Engineer: The target is the N-acetylglucosamine-specific IIB component of a Glc-family PTS system from Actinomycetes, or one domain of it: MSQAADILAALGGAQNVVEIEPCITRLRTEVRDPSLVDERALRAAGAHGVLTSGDVVQVVLGPTADVVASDIDDLL

The starting binder is a nanobody: EVQLVESGGRLVRTGGSLRLSCAASGFTISSYNMGWFRQAPGKEREVVAAISKKGDLTWHADSVKGRFTISRDNAKNTVYLQMNSLKPEDTAVYYCAASSYWTLSPDKYDYWGQGTQVTVSS

A model of the two together, with the target as the first chain:
């Protein structure tokens, strides 16, 4: 499966996503239920880091963050 | 010159139905996530429903779930809001909007229509 599909699943699936935004090297997301976010799966999908603050989850991807954000958005 | 133009807002009775349309010009909606928002006097603009670029993901606010249905017809470059079982608390100006990335936040929508007034009487 694609990296985008793996990241989306790790975020709890499309229905859990409130917002997606590329931010330089990070995929910034807001989720409905943060308990559905699987940080270990995010790292397995290629995240160099995961930053969580409440409902906001930022996935550190490096220079491909824009492409991955666009790919995830296209899966919704 | 990008435009979103809402239509279909009018006075309806409680329990009635109404279909709002949002026609886009100057761009194709197939590349955008689309949303319907509403704002009642003295209240903040709130998201009512949203639909993804391909239409596979829809979201409806709990207050309208089961009563309102967002849909899109990319061939007609148009987004719709079917509103059934209308209540007085649905009275508001309804706005159509487009975003490049999925979001339910009004702040992140790039293009907005002028709004259409829906009034639901007792």
């Amino acid at each position: 499966m694609s990296q985008a599909a793996d990241i989306l699943a790790a975020l709890g699936g499309a229905q859990n996503v409130v917002e997606i935004e590329p931010c330089i090297t990070r995929l910034r997301t807001e989720v409905r239920d943060p308990s559905l976010v699987d940080e270990r799966a995010l790292r397995a999908a290629g995240a160099h880091g995961v930053l969580t603050s409440g409902d906001v989850v930022q996935v550190v991807l490096g220079p491909t963050a824009d492409v991955v954000a666009s790919d995830i958005d296209d899966l919704l | 010159e990008v435009q979103l133009v809402e239509s279909g807002g009018r006075l309806v009775r409680t329990g009635g139905s109404l279909r709002l349309s949002c026609a886009a010009s100057g761009f194709t909606i197939s590349s955008y996530n689309m949303g319907w928002f509403r704002q009642a006097p003295g209240k903040e603009r709130e998201v009512v429903a949203a639909i993804s670029k391909k239409g596979d993901l829809t979201w409806h606010a709990d207050s309208v779930k089961g009563r309102f249905t967002i849909s899109r017809d990319n061939a007609k470059n148009t987004v719709y809001l079917q509103m059934n079982s209308l209540k007085p608390e649905d009275t508001a100006v309804y706005y159509c909007a487009a975003s490049s990335y999925w979001t339910l936040s009004p702040d992140k929508y790039d293009y907005w229509g002028q709004g259409t007034q829906v009034t639901v009487s007792s």

Where do they meet?

Analyst: Numbering each chain sequentially, the target offers an acidic site: a strand from V18 to P22, helix residues including D73 and D74, and the terminal L76. Every structure and effect on binding here is computed, not measured.

Engineer: Binder L57 in CDR2 touches target A14, Q15 and L76, while T103 in CDR3 hydrogen-bonds to target E19. What about L to R at position 57 with T to L at position 103?

Analyst: The pair is expected to enhance affinity and becomes the running best. R57 hydrogen-bonds to the target backbone at A14 and V17, and L103 lies against target E19 and E21. The backbones of binder L104 and S105 gain bonds to E19, though binder S52 loses hold of L76. Either substitution could be responsible.

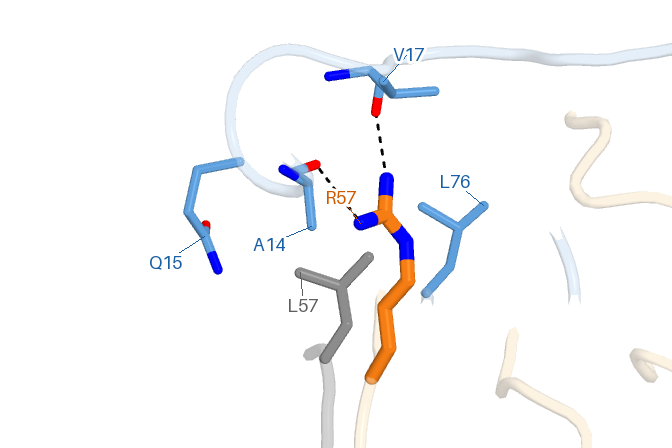
L to R at position 57, old side chain gray and new orange, with target A14, Q15, V17 and L76 in blue. Here and below, any dashes link polar atoms that lie close in one sampled model; the discussion ignores those that don't recur across predictions.

Engineer: And L to R at position 103, where leucine rests on target E19 and E21?

Analyst: This is predicted to be strongly deleterious. No reliable pose emerges, so nearby glutamates apparently do not guarantee a home for arginine.

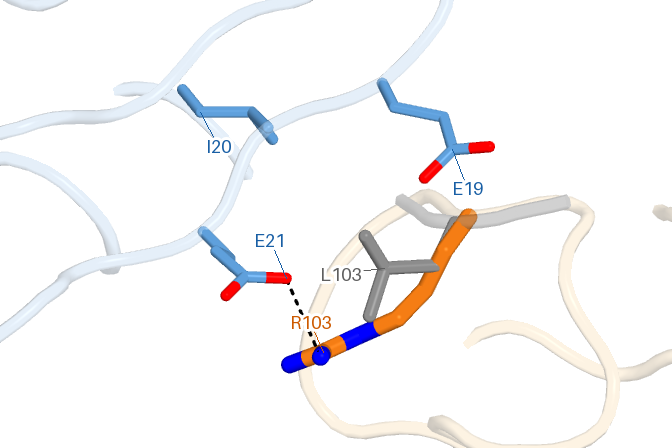
L to R at position 103, with target E19, I20 and E21.

Engineer: Binder S100 grazes target D73, and Y101 covers target E21, P22, A69 and S70. How does S to L at position 100 fare with Y to F at position 101?

Analyst: The variant is predicted to be beneficial, and both substitutions carry forward. Their contacts stay the same, while binder K54 gains a hydrogen bond to the backbone of target D74. The tyrosine hydroxyl seems dispensable, but neither substitution can be credited alone.

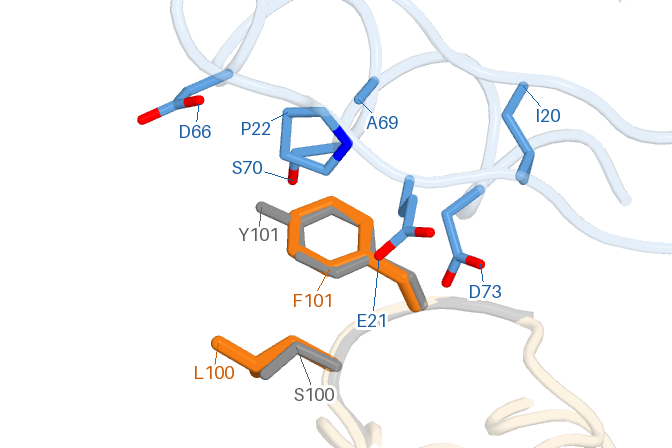
S to L at position 100 and Y to F at position 101, with target E21, P22, A69, S70 and D73.

Engineer: Binder K53 forms salt bridges with target D73 and D74, and L103 touches target E19 and E21. What of K to R at position 53 with L to M at position 103?

Analyst: Together they are expected to reduce affinity sharply. Yet R53 keeps both bridges and adds a bond to the backbone of target S70, and M103 touches the same glutamates. The contacts do not explain the drop.

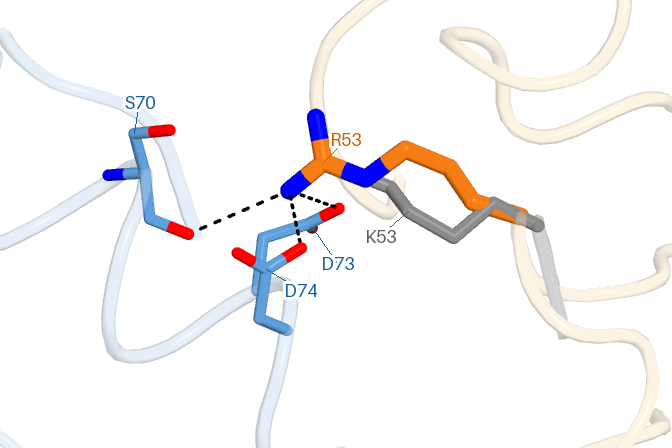
K to R at position 53, with target S70, D73 and D74.

Engineer: Binder W102 hydrogen-bonds through its ring to the backbone of target V18, bonds through its own backbone to I20 and D73, and leans on L76. What about W to F at position 102?

Analyst: That is predicted to be highly deleterious, leaving no dependable pose. Phenylalanine is smaller and lacks the indole NH, so packing and hydrogen bonding may both suffer.

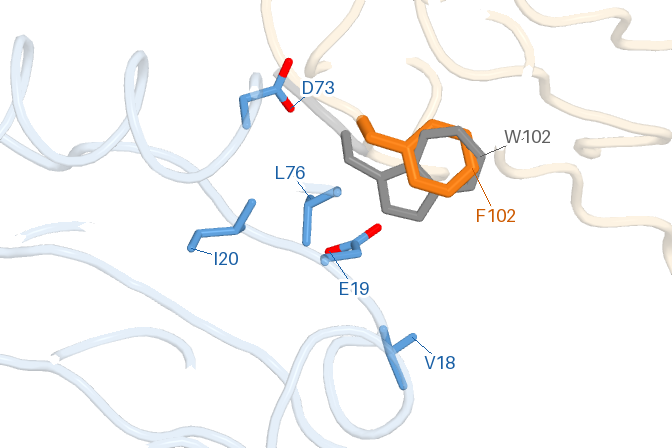
W to F at position 102, overlaid on the earlier pose, with target V18, I20, D73 and L76.

Engineer: Suppose W to H at position 102, with those same starting contacts, accompanies K to H at position 108, where lysine pairs with target E21 near target R28?

Analyst: This is expected to reduce affinity greatly. The binder's placement is uncertain. Histidine, small beside tryptophan and mostly uncharged, may replace neither residue well, but the effects cannot be separated.

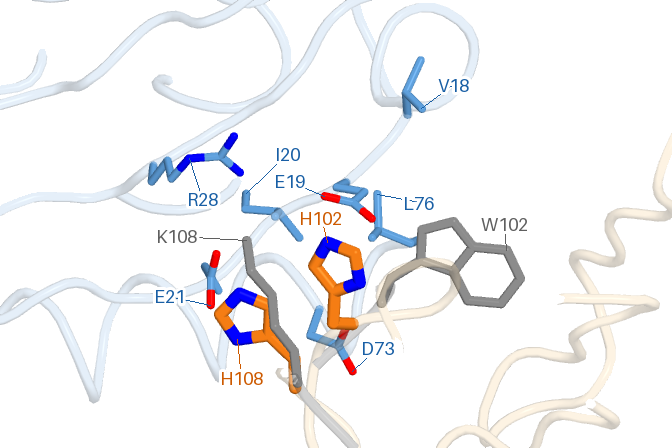
W to H at position 102 and K to H at position 108, overlaid on the earlier pose, with target V18, E21, R28 and L76.

Engineer: Binder L100 skims target D73, and L103 meets target E19 and E21. What about L to R at position 100 with L to T at position 103?

Analyst: The variant is predicted to be strongly deleterious. R100 hardly reaches D73. T103 recovers its hydrogen bond to E19, but the backbones of binder L104 and S105 lose theirs. Threonine may compete for that glutamate, although R100 could also contribute.

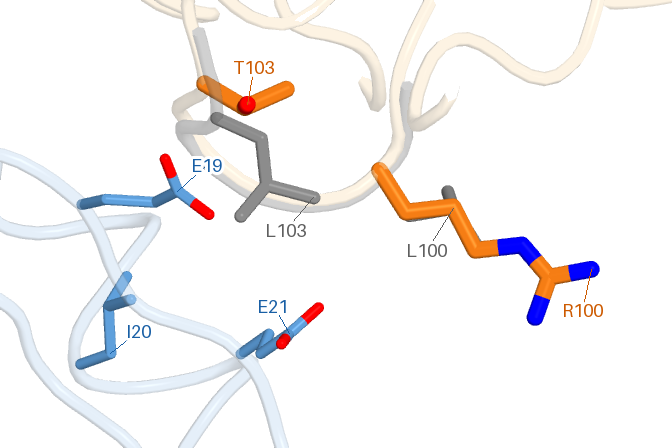
L to R at position 100 and L to T at position 103, with target E19, I20 and E21.

Engineer: And D to G at position 56, where aspartate just brushes target L76?

Analyst: It is expected to reduce affinity. G56 makes no lasting contact, and binder K54 loses its bond to target D74, perhaps because glycine loosens CDR2.

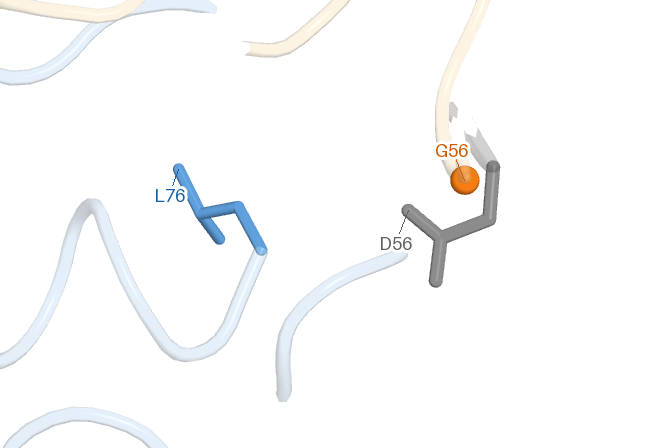
D to G at position 56, with target L76.

Engineer: Binder K53 bridges to target D73 and D74, while L104 touches target E19 and bonds to it through the backbone. How about K to V at position 53 with L to F at position 104?

Analyst: The pair is predicted to be severely deleterious and yields no trustworthy pose. Valine cannot form salt bridges and phenylalanine may crowd the strand, but either could dominate.

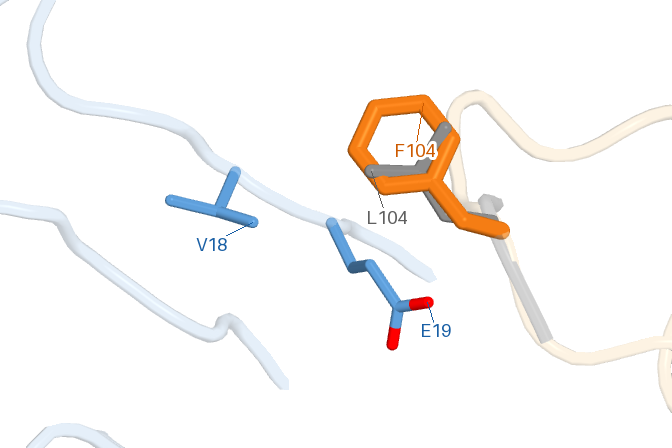
L to F at position 104, overlaid on the earlier pose, with target V18 and E19.

Engineer: Binder S105 also bonds to target E19 through its backbone. What does S to Y at position 105 do?

Analyst: It is expected to reduce affinity steeply. With no settled pose, one possibility is that a bulky ring displaces the backbone that holds E19.

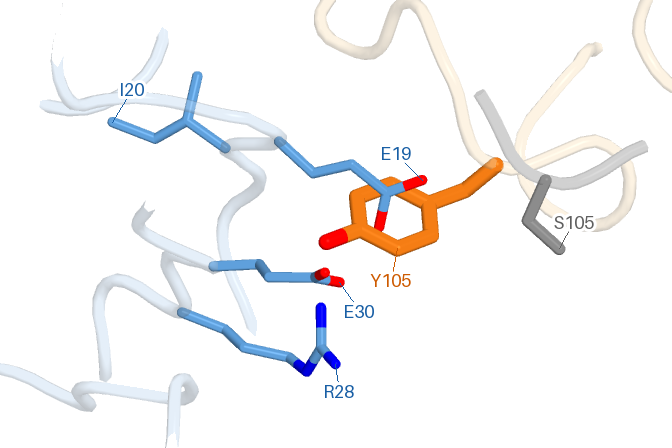
S to Y at position 105, overlaid on the earlier pose, with target E19, I20, R28 and E30.

Engineer: Binder N33 in CDR1 hydrogen-bonds to target D73, and W102 engages target V18, I20, D73 and L76. What about N to P at position 33 with W to R at position 102?

Analyst: This is predicted to be highly deleterious, with the pose unresolved. Proline may distort CDR1, and arginine may be a poor substitute for the broad indole, but neither is isolated.

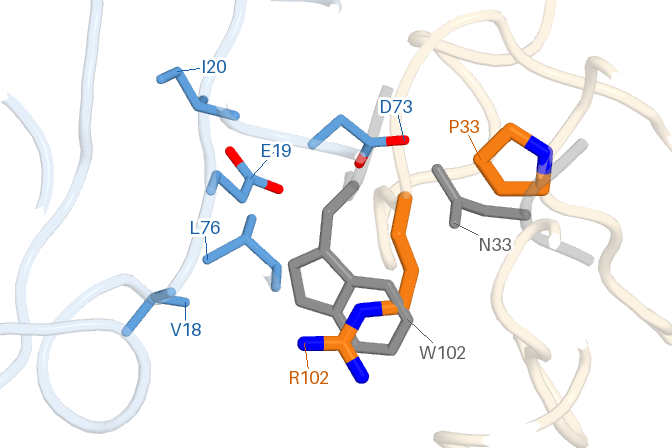
N to P at position 33 and W to R at position 102, with target V18, I20, D73 and L76.

Engineer: And N to D at position 33, starting from that same bond to target D73?

Analyst: It is expected to enhance affinity and joins the running best. The hydrogen bond gives way to two neighboring negative charges, which would ordinarily repel, so the contacts leave the gain unexplained.

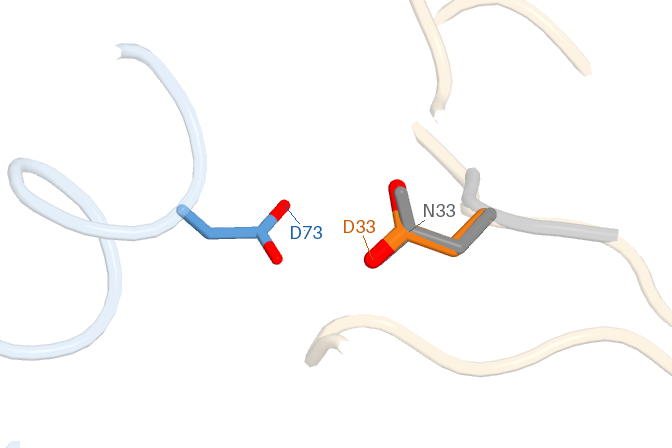
N to D at position 33, with target D73.

Engineer: Binder W102 still contacts target V18, I20, D73 and L76. What about W to N at position 102?

Analyst: That is predicted to be strongly deleterious, with no reliable placement. Asparagine can donate a hydrogen bond, which suggests that the indole's size and shape matter too.

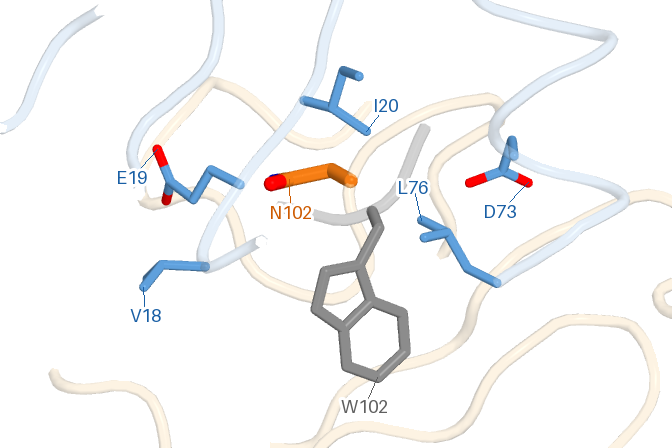
W to N at position 102, overlaid on the earlier pose, with target V18, I20, D73 and L76.

Engineer: And L to K at position 100, where leucine only grazes target D73?

Analyst: It is predicted to be neutral, so leucine stays. K100 also scarcely meets D73, probably too marginally for its charge to help.

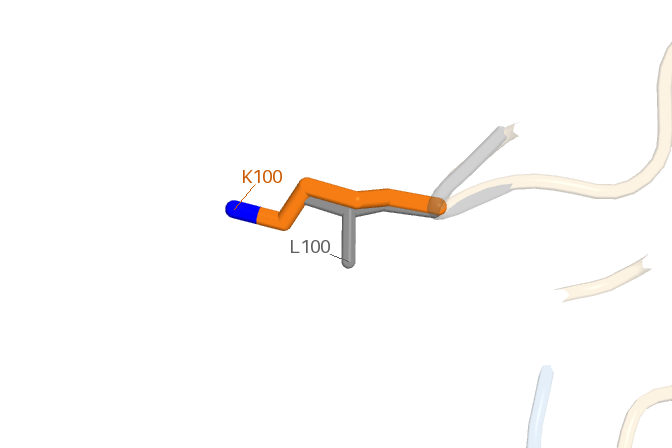
L to K at position 100, with no target residue near enough to draw.

Engineer: Binder L104 has its packing and backbone bond with target E19. What about L to I at position 104?

Analyst: This is expected to reduce affinity. I104 keeps those contacts and adds target V18, and binder S105 gains another bond to E19, so the contacts offer no explanation. Branching nearer the backbone might strain the loop.

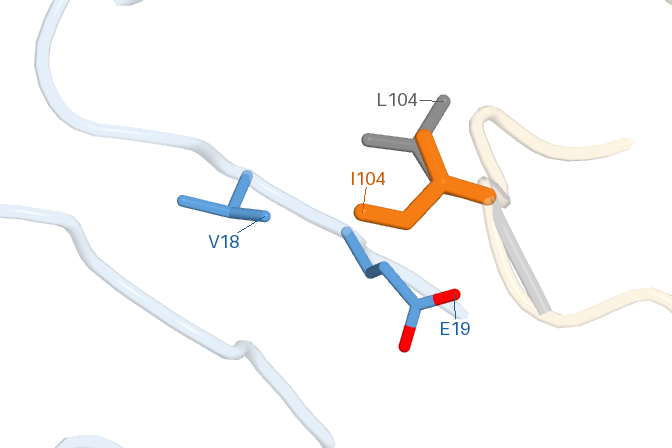
L to I at position 104, with target V18 and E19.

Engineer: Binder D33 sits near the like charge of target D73. What does D to G at position 33 do?

Analyst: It is predicted to be severely deleterious, and no credible pose results. Removing the apparent repulsion does not help, perhaps because a side chain here supports the binding loops.

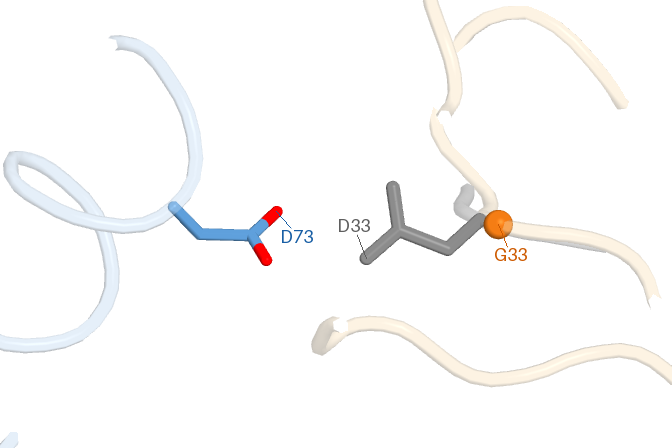
D to G at position 33, with target D73.

Engineer: Which design is best overall?

Analyst: The one carrying D33, R57, L100, F101 and L103, which together are expected to enhance affinity greatly over the start, with a confidently modelled interface: EVQLVESGGRLVRTGGSLRLSCAASGFTISSYDMGWFRQAPGKEREVVAAISKKGDRTWHADSVKGRFTISRDNAKNTVYLQMNSLKPEDTAVYYCAASLFWLLSPDKYDYWGQGTQVTVSS

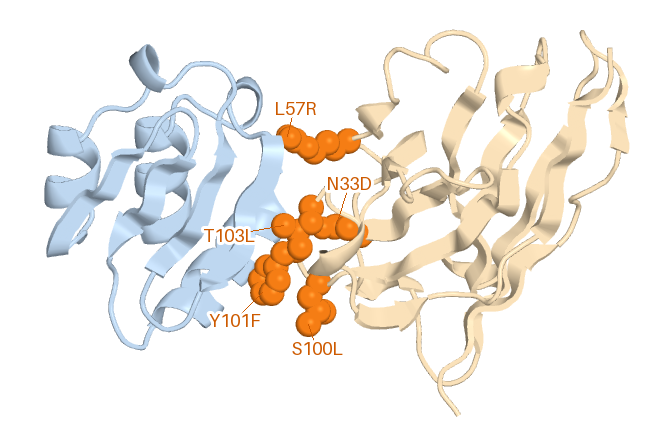
The final complex, target pale blue and binder pale orange, with side chains that differ from the start as orange spheres.

Engineer: What does this target want from a binder?

Analyst: The predictions favor a CDR3 laid along the target strand, with tryptophan at 102, flanked by an aromatic ring at 101 and leucines at 103 and 104. The backbones of binder L104 and a small S105 hold target E19. Around this core, binder K53 and K108 pair with target carboxylates, while K54 and R57 bond to the target backbone, although none of these four is varied alone. Aspartate is preferred at binder position 33, and position 100 accepts leucine or lysine.

The predictions argue against replacing W102, and against glycine at 33 or 56, arginine at 103, isoleucine at 104 and tyrosine at 105. Even on this acidic surface, extra positive charge or extra contacts do not by themselves improve predicted affinity.